Q: The target is a YbaB/EbfC family nucleoid-associated protein from Methylobacter.

Target sequence: MKGNFMLKPKSKKKMNPQELGKIYKRQLDQAKQEFEQLEFPCESEGGEVKVVLTGRREIKTLTLAPEIMQGEKDRAEGLIIAVINQALTTVRDANIQLTDAVAKKFNAQYG

Starting nanobody, numbered sequentially: QVQLVESGGGLVQPGRSLRLSCAASGYIFGNPPMAWYRQAPGKQRELVASILLASFTDYADSVKGRFTISRDNGKNTVYLQMNSLKPEDTAVYYCNVVATNYWGQGTQVTVSS

Backbone model:
């Protein structure tokens, strides 16, 4: 035989829902703390405006090329707003991916 | 400016291994989430592997168990170790800062007899 049977996955440790909830919260909190220290660069198409956001959604740096400081006020403001909003979107999307990854890892371990 | 440069591609026989590198430079601070994508001729670019945090990696089903993404924070470099290569792994491989438009120029991997 008996070596030609398909091996079944091992049974996972059974834990009560309260214990599982505490483990999940710890894993999520750990990942969030690490995520908050990540840095996300973003720049305008021509590189005239550059920003770095943290995973806490805080602006760490904002860099403006001299050309933008010498140009039209409305254009400069528009580029700055666009770059910051893009950076915020980047951080949000990365955070969603991390939250999903935490859930997948937890389910693979305990689900 | 942020620059990503891939290297390590080449022509190899099926079953062999390659290790791709993605060196990041510019004003990248810390360890942003990174990913490898690939694009075969006539196909859309697809996610191969991602590393969001040190303990959070993910892989396309077609490469699980064969490919490993890793990073060396001291060198600002992300790696893709590709073992047991198959002809269907033939593609241009790109690295990317996750959720951004920062891409490298790509490195060609060809797996053929």
């Amino acid at each position: 035989m008996k070596g030609n049977f398909m091996l079944k996955p091992k049974s996972k440790k059974k834990m009560n829902p309260q214990e599982l909830g505490k483990i999940y919260k710890r894993q999520l909190d750990q990942a969030k703390q690490e995520f908050e220290q990540l840095e996300f660069p973003c720049e305008s198409e021509g590189g005239e405006v550059k920003v770095v956001l943290t995973g806490r959604r805080e602006i760490k740096t904002l860099t403006l090329a001299p050309e933008i400081m010498q140009g039209e006020k409305d254009r400069a403001e528009g580029l700055i707003i666009a770059v910051i909003n893009q950076a915020l979107t980047t951080v949000r999307d990365a955070n969603i991916q991390l939250t999903d990854a935490v859930a997948k890892k937890f389910n693979a371990q305990y689900g | 400016q942020v620059q990503l440069v891939e290297s390590g591609g080449g022509l190899v026989q099926p079953g062999r291994s390659l290790r791709l590198s993605c060196a990041a430079s510019g004003y990248i601070f810390g360890n942003p989430p990174m990913a490898w994508y690939r694009q075969a001729p006539g196909k859309q670019r697809e996610l191969v592997a991602s590393i969001l945090l040190a303990s959070f990696t993910d892989y396309a089903d077609s490469v699980k168990g064969r490919f490993t993404i890793s990073r060396d924070n001291g060198k600002n470099t992300v790696y893709l170790q590709m073992n047991s290569l198959k002809p269907e792994d033939t593609a241009v491989y790109y690295c990317n800062v996750v959720a951004t438009n920062y891409w490298g120029q790509g490195t060609q991997v060809t797996v053929s007899s």

A: All structures here are computed, and so is every verdict on whether a change helps, harms or preserves binding.

Q: The first step combines L52F in the binder's CDR2 with T100S and N101D in CDR3. Is this variant predicted to bind worse?

A: No, far better, and it becomes the incumbent. Binder L52 rests against target Q97 and L98, whereas the larger F52 meets F35, L38 and L98, a hydrophobic patch suited to an aromatic ring. Binder S100 and D101 only graze target T90 and Q86. The ring is a plausible contributor, but the changes share the credit.

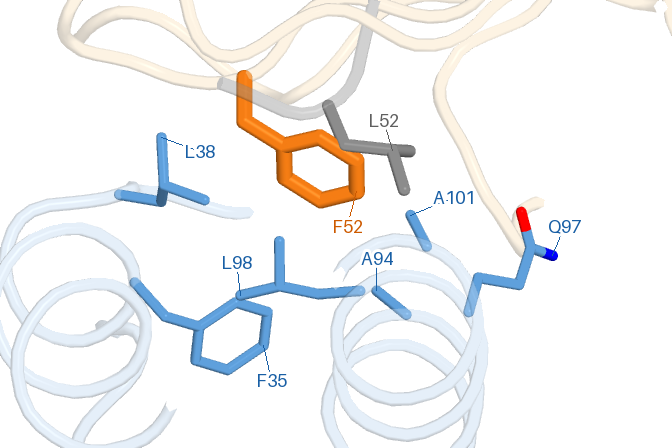
L52F near target F35, L38 and L98, with the old side chain gray, the new one orange and target residues blue. These views use one predicted model apiece and draw its polar contacts as dashes; the text follows the consensus of the predictions, so the two can differ.

Q: Suppose P33M is introduced into CDR1. What happens to binding?

A: It is predicted to weaken sharply. Binder P33 sits against target L38 and F40, and with methionine no reliable pose emerges. Both are nonpolar, so proline's compact shape or backbone rigidity may be what matters.

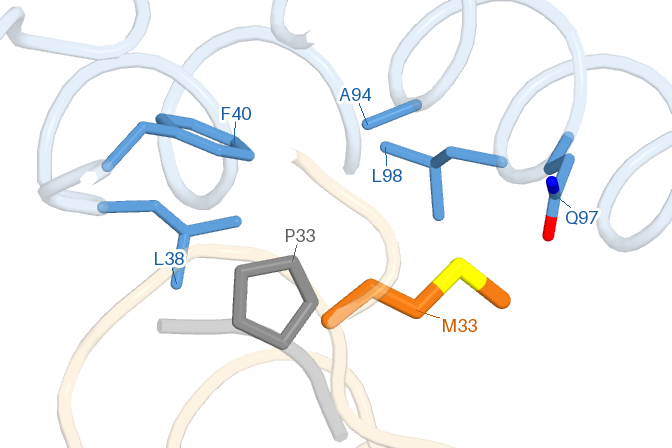
P33M overlaid on the earlier pose, near target L38 and F40.

Q: How does S100G, in CDR3, rank against the incumbent?

A: Far below it in predicted binding, with no dependable pose. Binder S100 only brushes target T90, so contacts explain little. Glycine may loosen the loop.

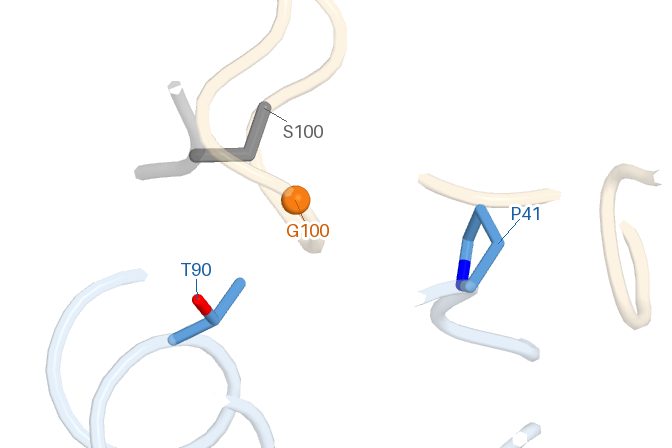
S100G overlaid on the earlier pose, near target P41 and T90.

Q: Compare the incumbent with a variant carrying P33V, L53P and Y102A, one in each CDR. Which binds more tightly?

A: The incumbent, by a wide predicted margin; the variant cannot be placed with confidence. In the incumbent, P33 lies against target L38 and F40, and L53 against Q37 and L38. Binder Y102 covers target P41, C42 and E43 and hydrogen-bonds to the E43 backbone. Alanine has neither ring nor hydroxyl, but any of the changes could be responsible.

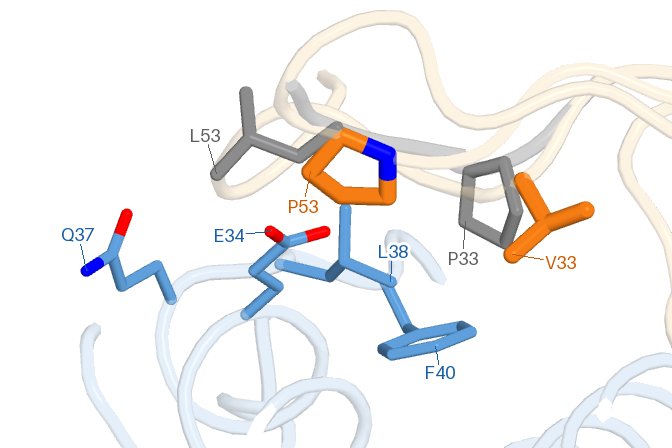
L53P and P33V overlaid on the earlier pose, near target E34, Q37, L38 and F40.

Q: Is N31F, in CDR1, expected to bind worse?

A: Yes, much worse, and the pose becomes uncertain. Binder N31 only skims target L38 and E39, so contacts do not account for this. A hydrophobic ring may be unwelcome at a probably exposed position.

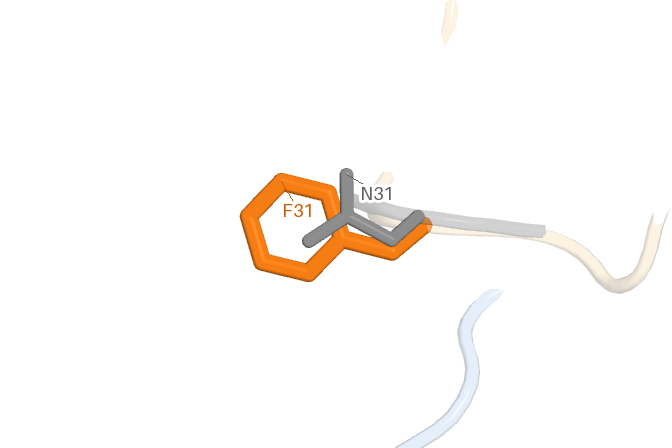
N31F overlaid on the earlier pose, with no target residue close enough to draw.

Q: Suppose N31Y, F52L and Y102E go in together. What happens?

A: Predicted binding falls steeply, with no trustworthy pose. Binder N31 has little contact to lose, but the other changes remove the rings facing target F35, L38 and L98 and target P41 to E43. Glutamate could also be repelled by target E43. These effects cannot be separated.

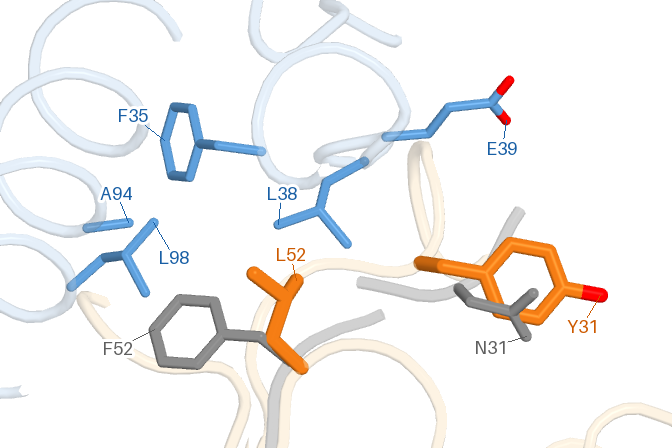
F52L and N31Y overlaid on the earlier pose, near target F35, L38, E39 and L98.

Q: Where does S100D rank?

A: Far below the incumbent in the predictions, without a convincing pose. Serine's faint contact with target T90 does not explain it. Since glycine also fares badly, this CDR3 position may need a small, neutral side chain that still restrains the backbone.

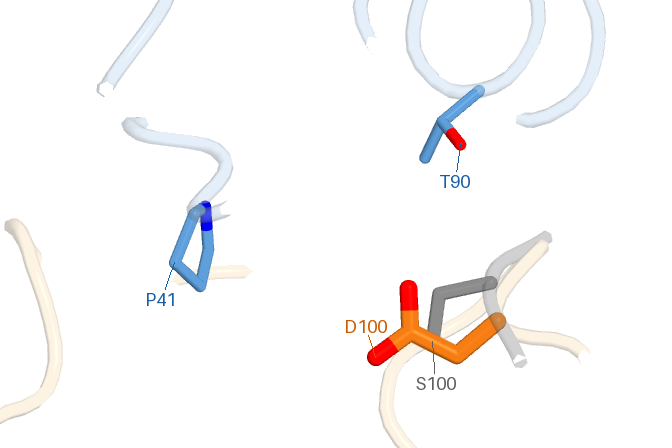
S100D overlaid on the earlier pose, near target P41 and T90.

Q: Which binds more tightly, N31R or the incumbent?

A: Neither; the predictions look equivalent, and the incumbent stays. Binder R31 skims target L38 and E39 just as asparagine does, with no salt bridge, while binder Q1 loses touch with target E43. Length is tolerated here, which suggests that phenylalanine's difficulty lies in its rigid, nonpolar ring.

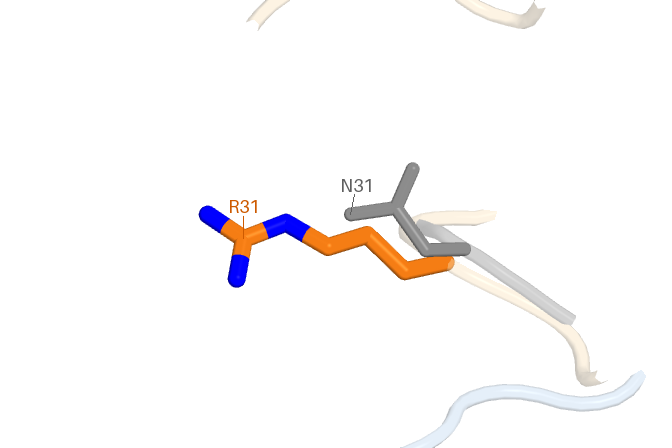
N31R, with no target residue close enough to draw.

Q: Is a variant with D58L in CDR2 and S100W in CDR3 predicted to bind worse?

A: Yes, far worse, and no pose is credible. Binder D58 touches target A101 and forms a salt bridge with K104, which leucine cannot do. Tryptophan adds great bulk where serine only grazes target T90. Either could do the damage.

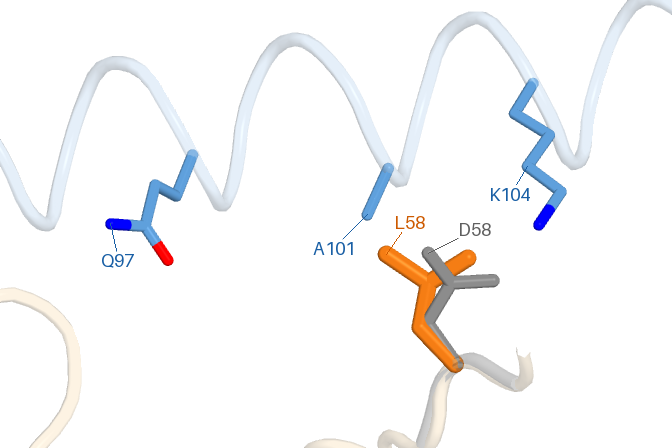
D58L overlaid on the earlier pose, near target Q97, A101 and K104.

Q: Suppose Y102R is introduced into CDR3. What follows?

A: Binding is expected to weaken greatly. Tyrosine's packing on target P41 to E43 and its hydrogen bond give way to glancing contacts with E43, S44, E45 and Q86. Binder Y27 also loses target V52 and T61, and binder F52 loses L38. Nearby glutamates might seem to invite arginine, but this strand appears to prefer a flat ring.

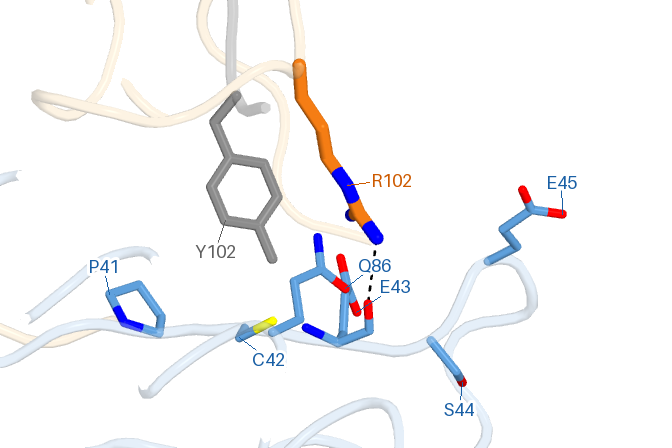
Y102R near target P41, C42, E43, S44, E45 and Q86.

Q: How does F29H, in CDR1, together with Y102T rank?

A: Far below the incumbent in modelled binding, with no secure pose. Binder F29 leans on target V52, and histidine is more polar. Threonine is probably too short to cover target P41 to E43 as tyrosine does. That fits the other replacements of Y102, although F29H may contribute.

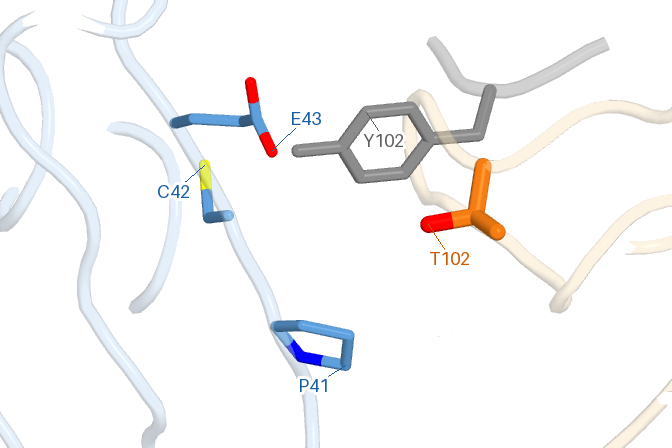
Y102T near target P41, C42 and E43.

Q: Compare L53T, in CDR2, with the incumbent. Which binds more tightly?

A: The variant is predicted to, and it becomes the incumbent. Leucine rests on target Q37 and L38, whereas threonine packs against E34 and hydrogen-bonds to it. A short side chain with a hydroxyl plausibly suits that glutamate. The surroundings adjust too: binder F56 gains target Q30 and E34, and binder S55 gains a backbone hydrogen bond to K105. Binder F52 loses target F35 and L38, and Q1 loses E43.

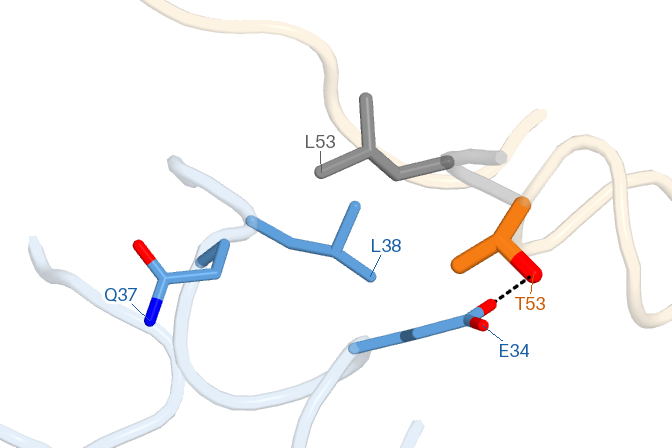
L53T near target E34, Q37 and L38.

Q: Is P32T in CDR1, combined with F56I in CDR2, expected to bind worse?

A: No, better, and both changes are carried forward. Binder P32 lies on target F40 and P41, while T32 instead hydrogen-bonds to the backbone of E39. Binder N31 now pairs backbone to backbone with E39, and Y27 hydrogen-bonds to that residue too, though it loses target K50. Removing proline may let the loop settle along the strand. The smaller binder I56 keeps target A31, E34 and L98 but gives up Q30 and V102. Neither change is tested alone.

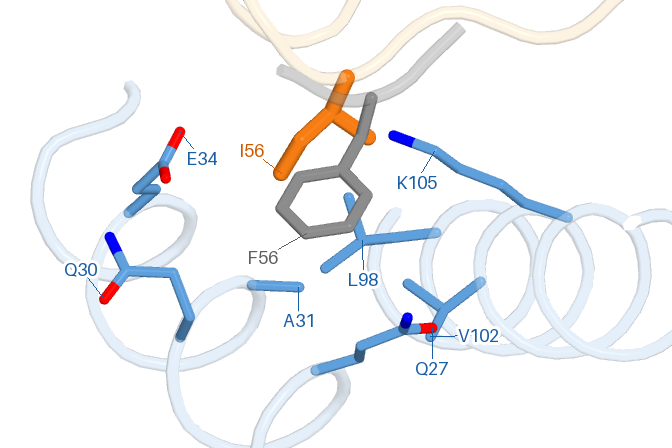
F56I near target Q30, A31, E34, L98 and V102.

Q: Suppose CDR1 takes N31A, T32P and P33V. What happens to binding?

A: It is predicted to drop heavily, and the binder adopts a different pose. Binder positions 31 and 32 lose their hydrogen bonds to target E39, with A31 now against A94 and P32 against F40. Binder V33 has no lasting contact, where proline meets target L38 and F40. The loop seems to lose its fit, though no single change can be blamed.

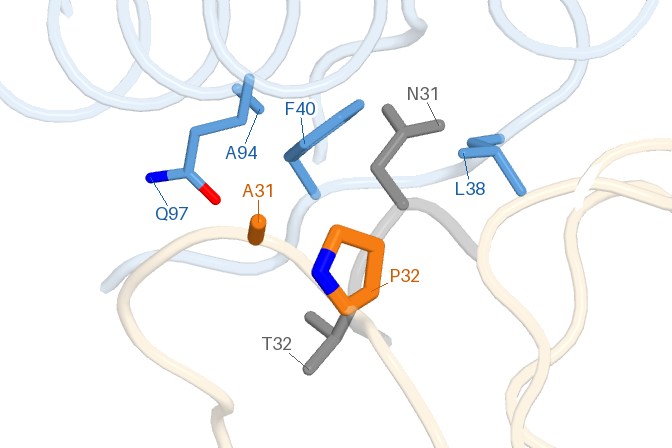
N31A and T32P with the old binder overlaid on the new pose, near target L38, F40, A94 and Q97.

Q: How does the combination of P33G, F52W and D58G rank?

A: Below the incumbent in predicted binding, and in another pose. Binder W52 keeps target Q97 and L98 and trades L38 for F35 and A94. Binder G33 loses proline's packing, and G58 gives up the salt bridge to target K104, only brushing L38 to F40. The glycines may cost more than the larger ring offers, but tryptophan's own effect is unknown.

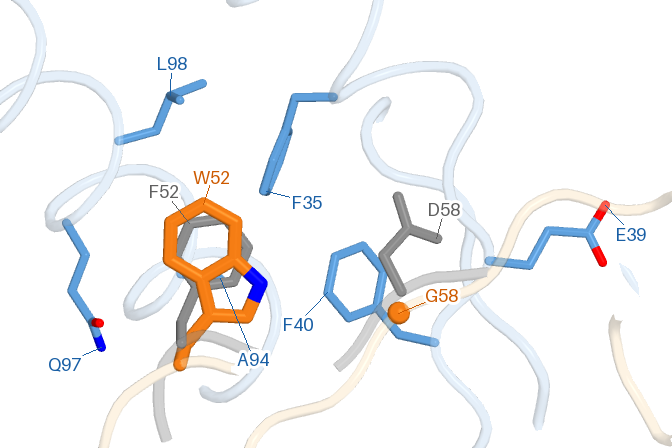
F52W and D58G with the old binder overlaid on the new pose, near target F35, E39, F40 and L98.

Q: Which binds more tightly, T53H or the incumbent?

A: The incumbent, according to the predictions. Threonine's hydrogen bond and packing with target E34 dwindle to light contact with E34 and L38. Histidine can donate hydrogen bonds too, so threonine's advantage probably lies in its size and geometry as well as its polarity.

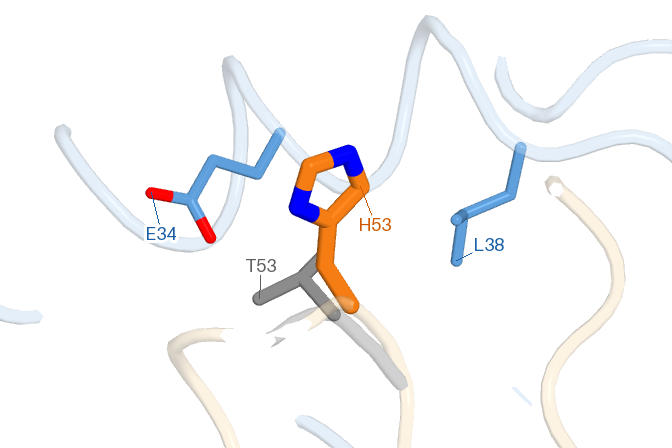
T53H near target E34 and L38.

Q: Is D101E, in CDR3, predicted to bind worse?

A: No, about equally, so the incumbent stays. Either acid only grazes target Q86, although binder F52 loses contact with target L38. The extra length seems to matter little at this edge.

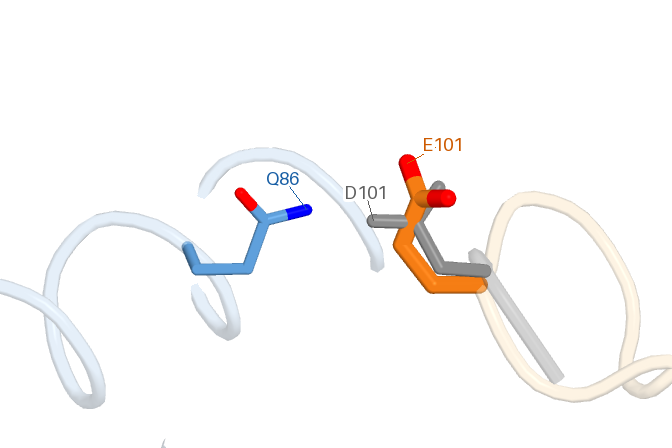
D101E near target Q86.

Q: Suppose Y27S and T32D in CDR1 are combined with Y59W in CDR2. What happens?

A: Expected binding declines sharply, and the pose is unresolved. Binder Y27 hydrogen-bonds to target E39 and rests on P41 and V52, a span serine could hardly cover. Aspartate would replace threonine's bond to the E39 backbone with a negative charge beside that glutamate. Binder Y59 has a backbone hydrogen bond to target K104, which tryptophan might keep. The individual costs are unknown.

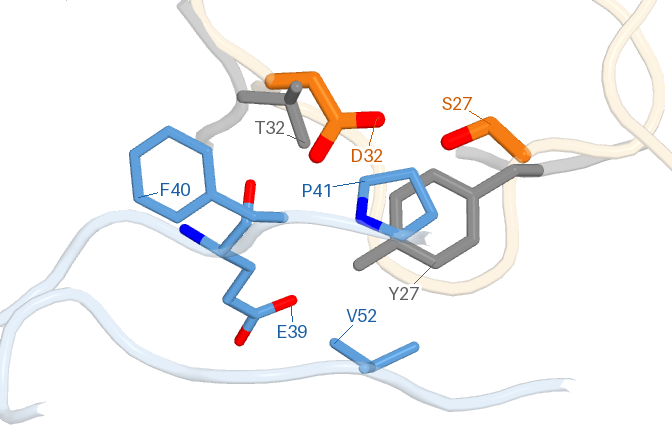
Y27S and T32D overlaid on the earlier pose, near target E39, F40, P41 and V52.

Q: How does F29W, in CDR1, rank?

A: Level with the incumbent in predicted binding, so it is not adopted. Either ring lies against target P41, but with tryptophan, binder Y27 loses its own contact there. The larger ring may simply displace its neighbor.

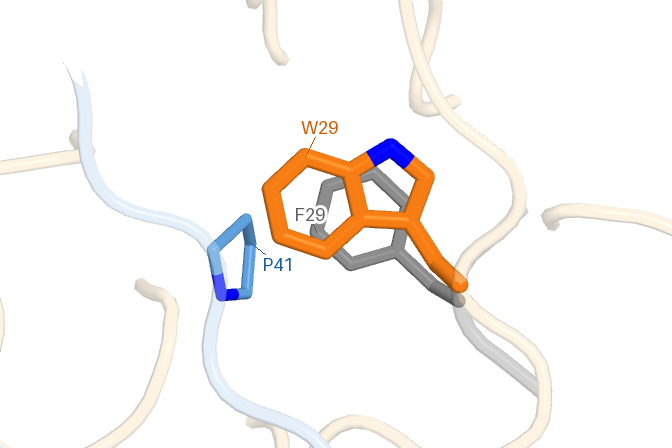
F29W near target P41.

Q: Which design is best overall?

A: The one carrying P32T, L52F, L53T, F56I, T100S and N101D. It is predicted to bind far better than the start, with a confidently modelled interface.

Final sequence: QVQLVESGGGLVQPGRSLRLSCAASGYIFGNTPMAWYRQAPGKQRELVASIFTASITDYADSVKGRFTISRDNGKNTVYLQMNSLKPEDTAVYYCNVVASDYWGQGTQVTVSS

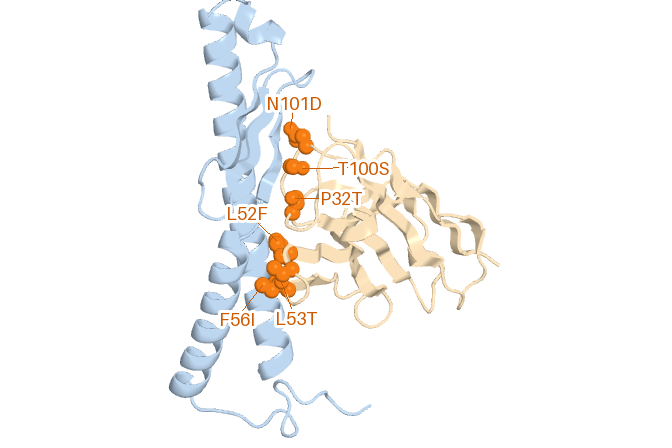
The whole final complex, with the target pale blue, the binder pale orange and side chains that differ from the start as orange spheres.

Q: What does this target want from a binder?

A: Along the target's strand from E39 to E43, the predictions favor rings and backbone hydrogen bonds. Binder Y102 covers P41 to E43, Y27 bridges E39, P41 and V52, and F29 or W29 rests on P41. Binder N31 and T32 bond to the E39 backbone, and the compact P33 fits against target L38 and F40.

On the target's helices, they favor nonpolar packing edged by polar partners. Binder F52 meets L38, Q97 and L98, I56 meets A31, E34 and L98, and V98 and A99 lie against A94. Binder T53 and S55 hydrogen-bond to target E34, while the acidic D58 and D61 pair with target K104. Of the changes kept, only L53T shows its benefit in isolation.

The predictions argue against replacing binder P33 or Y102, and against phenylalanine at 31, histidine at 53, and glycine or aspartate at 100. Losing binder Y27 or D58 also looks risky, though that evidence comes only from combined changes.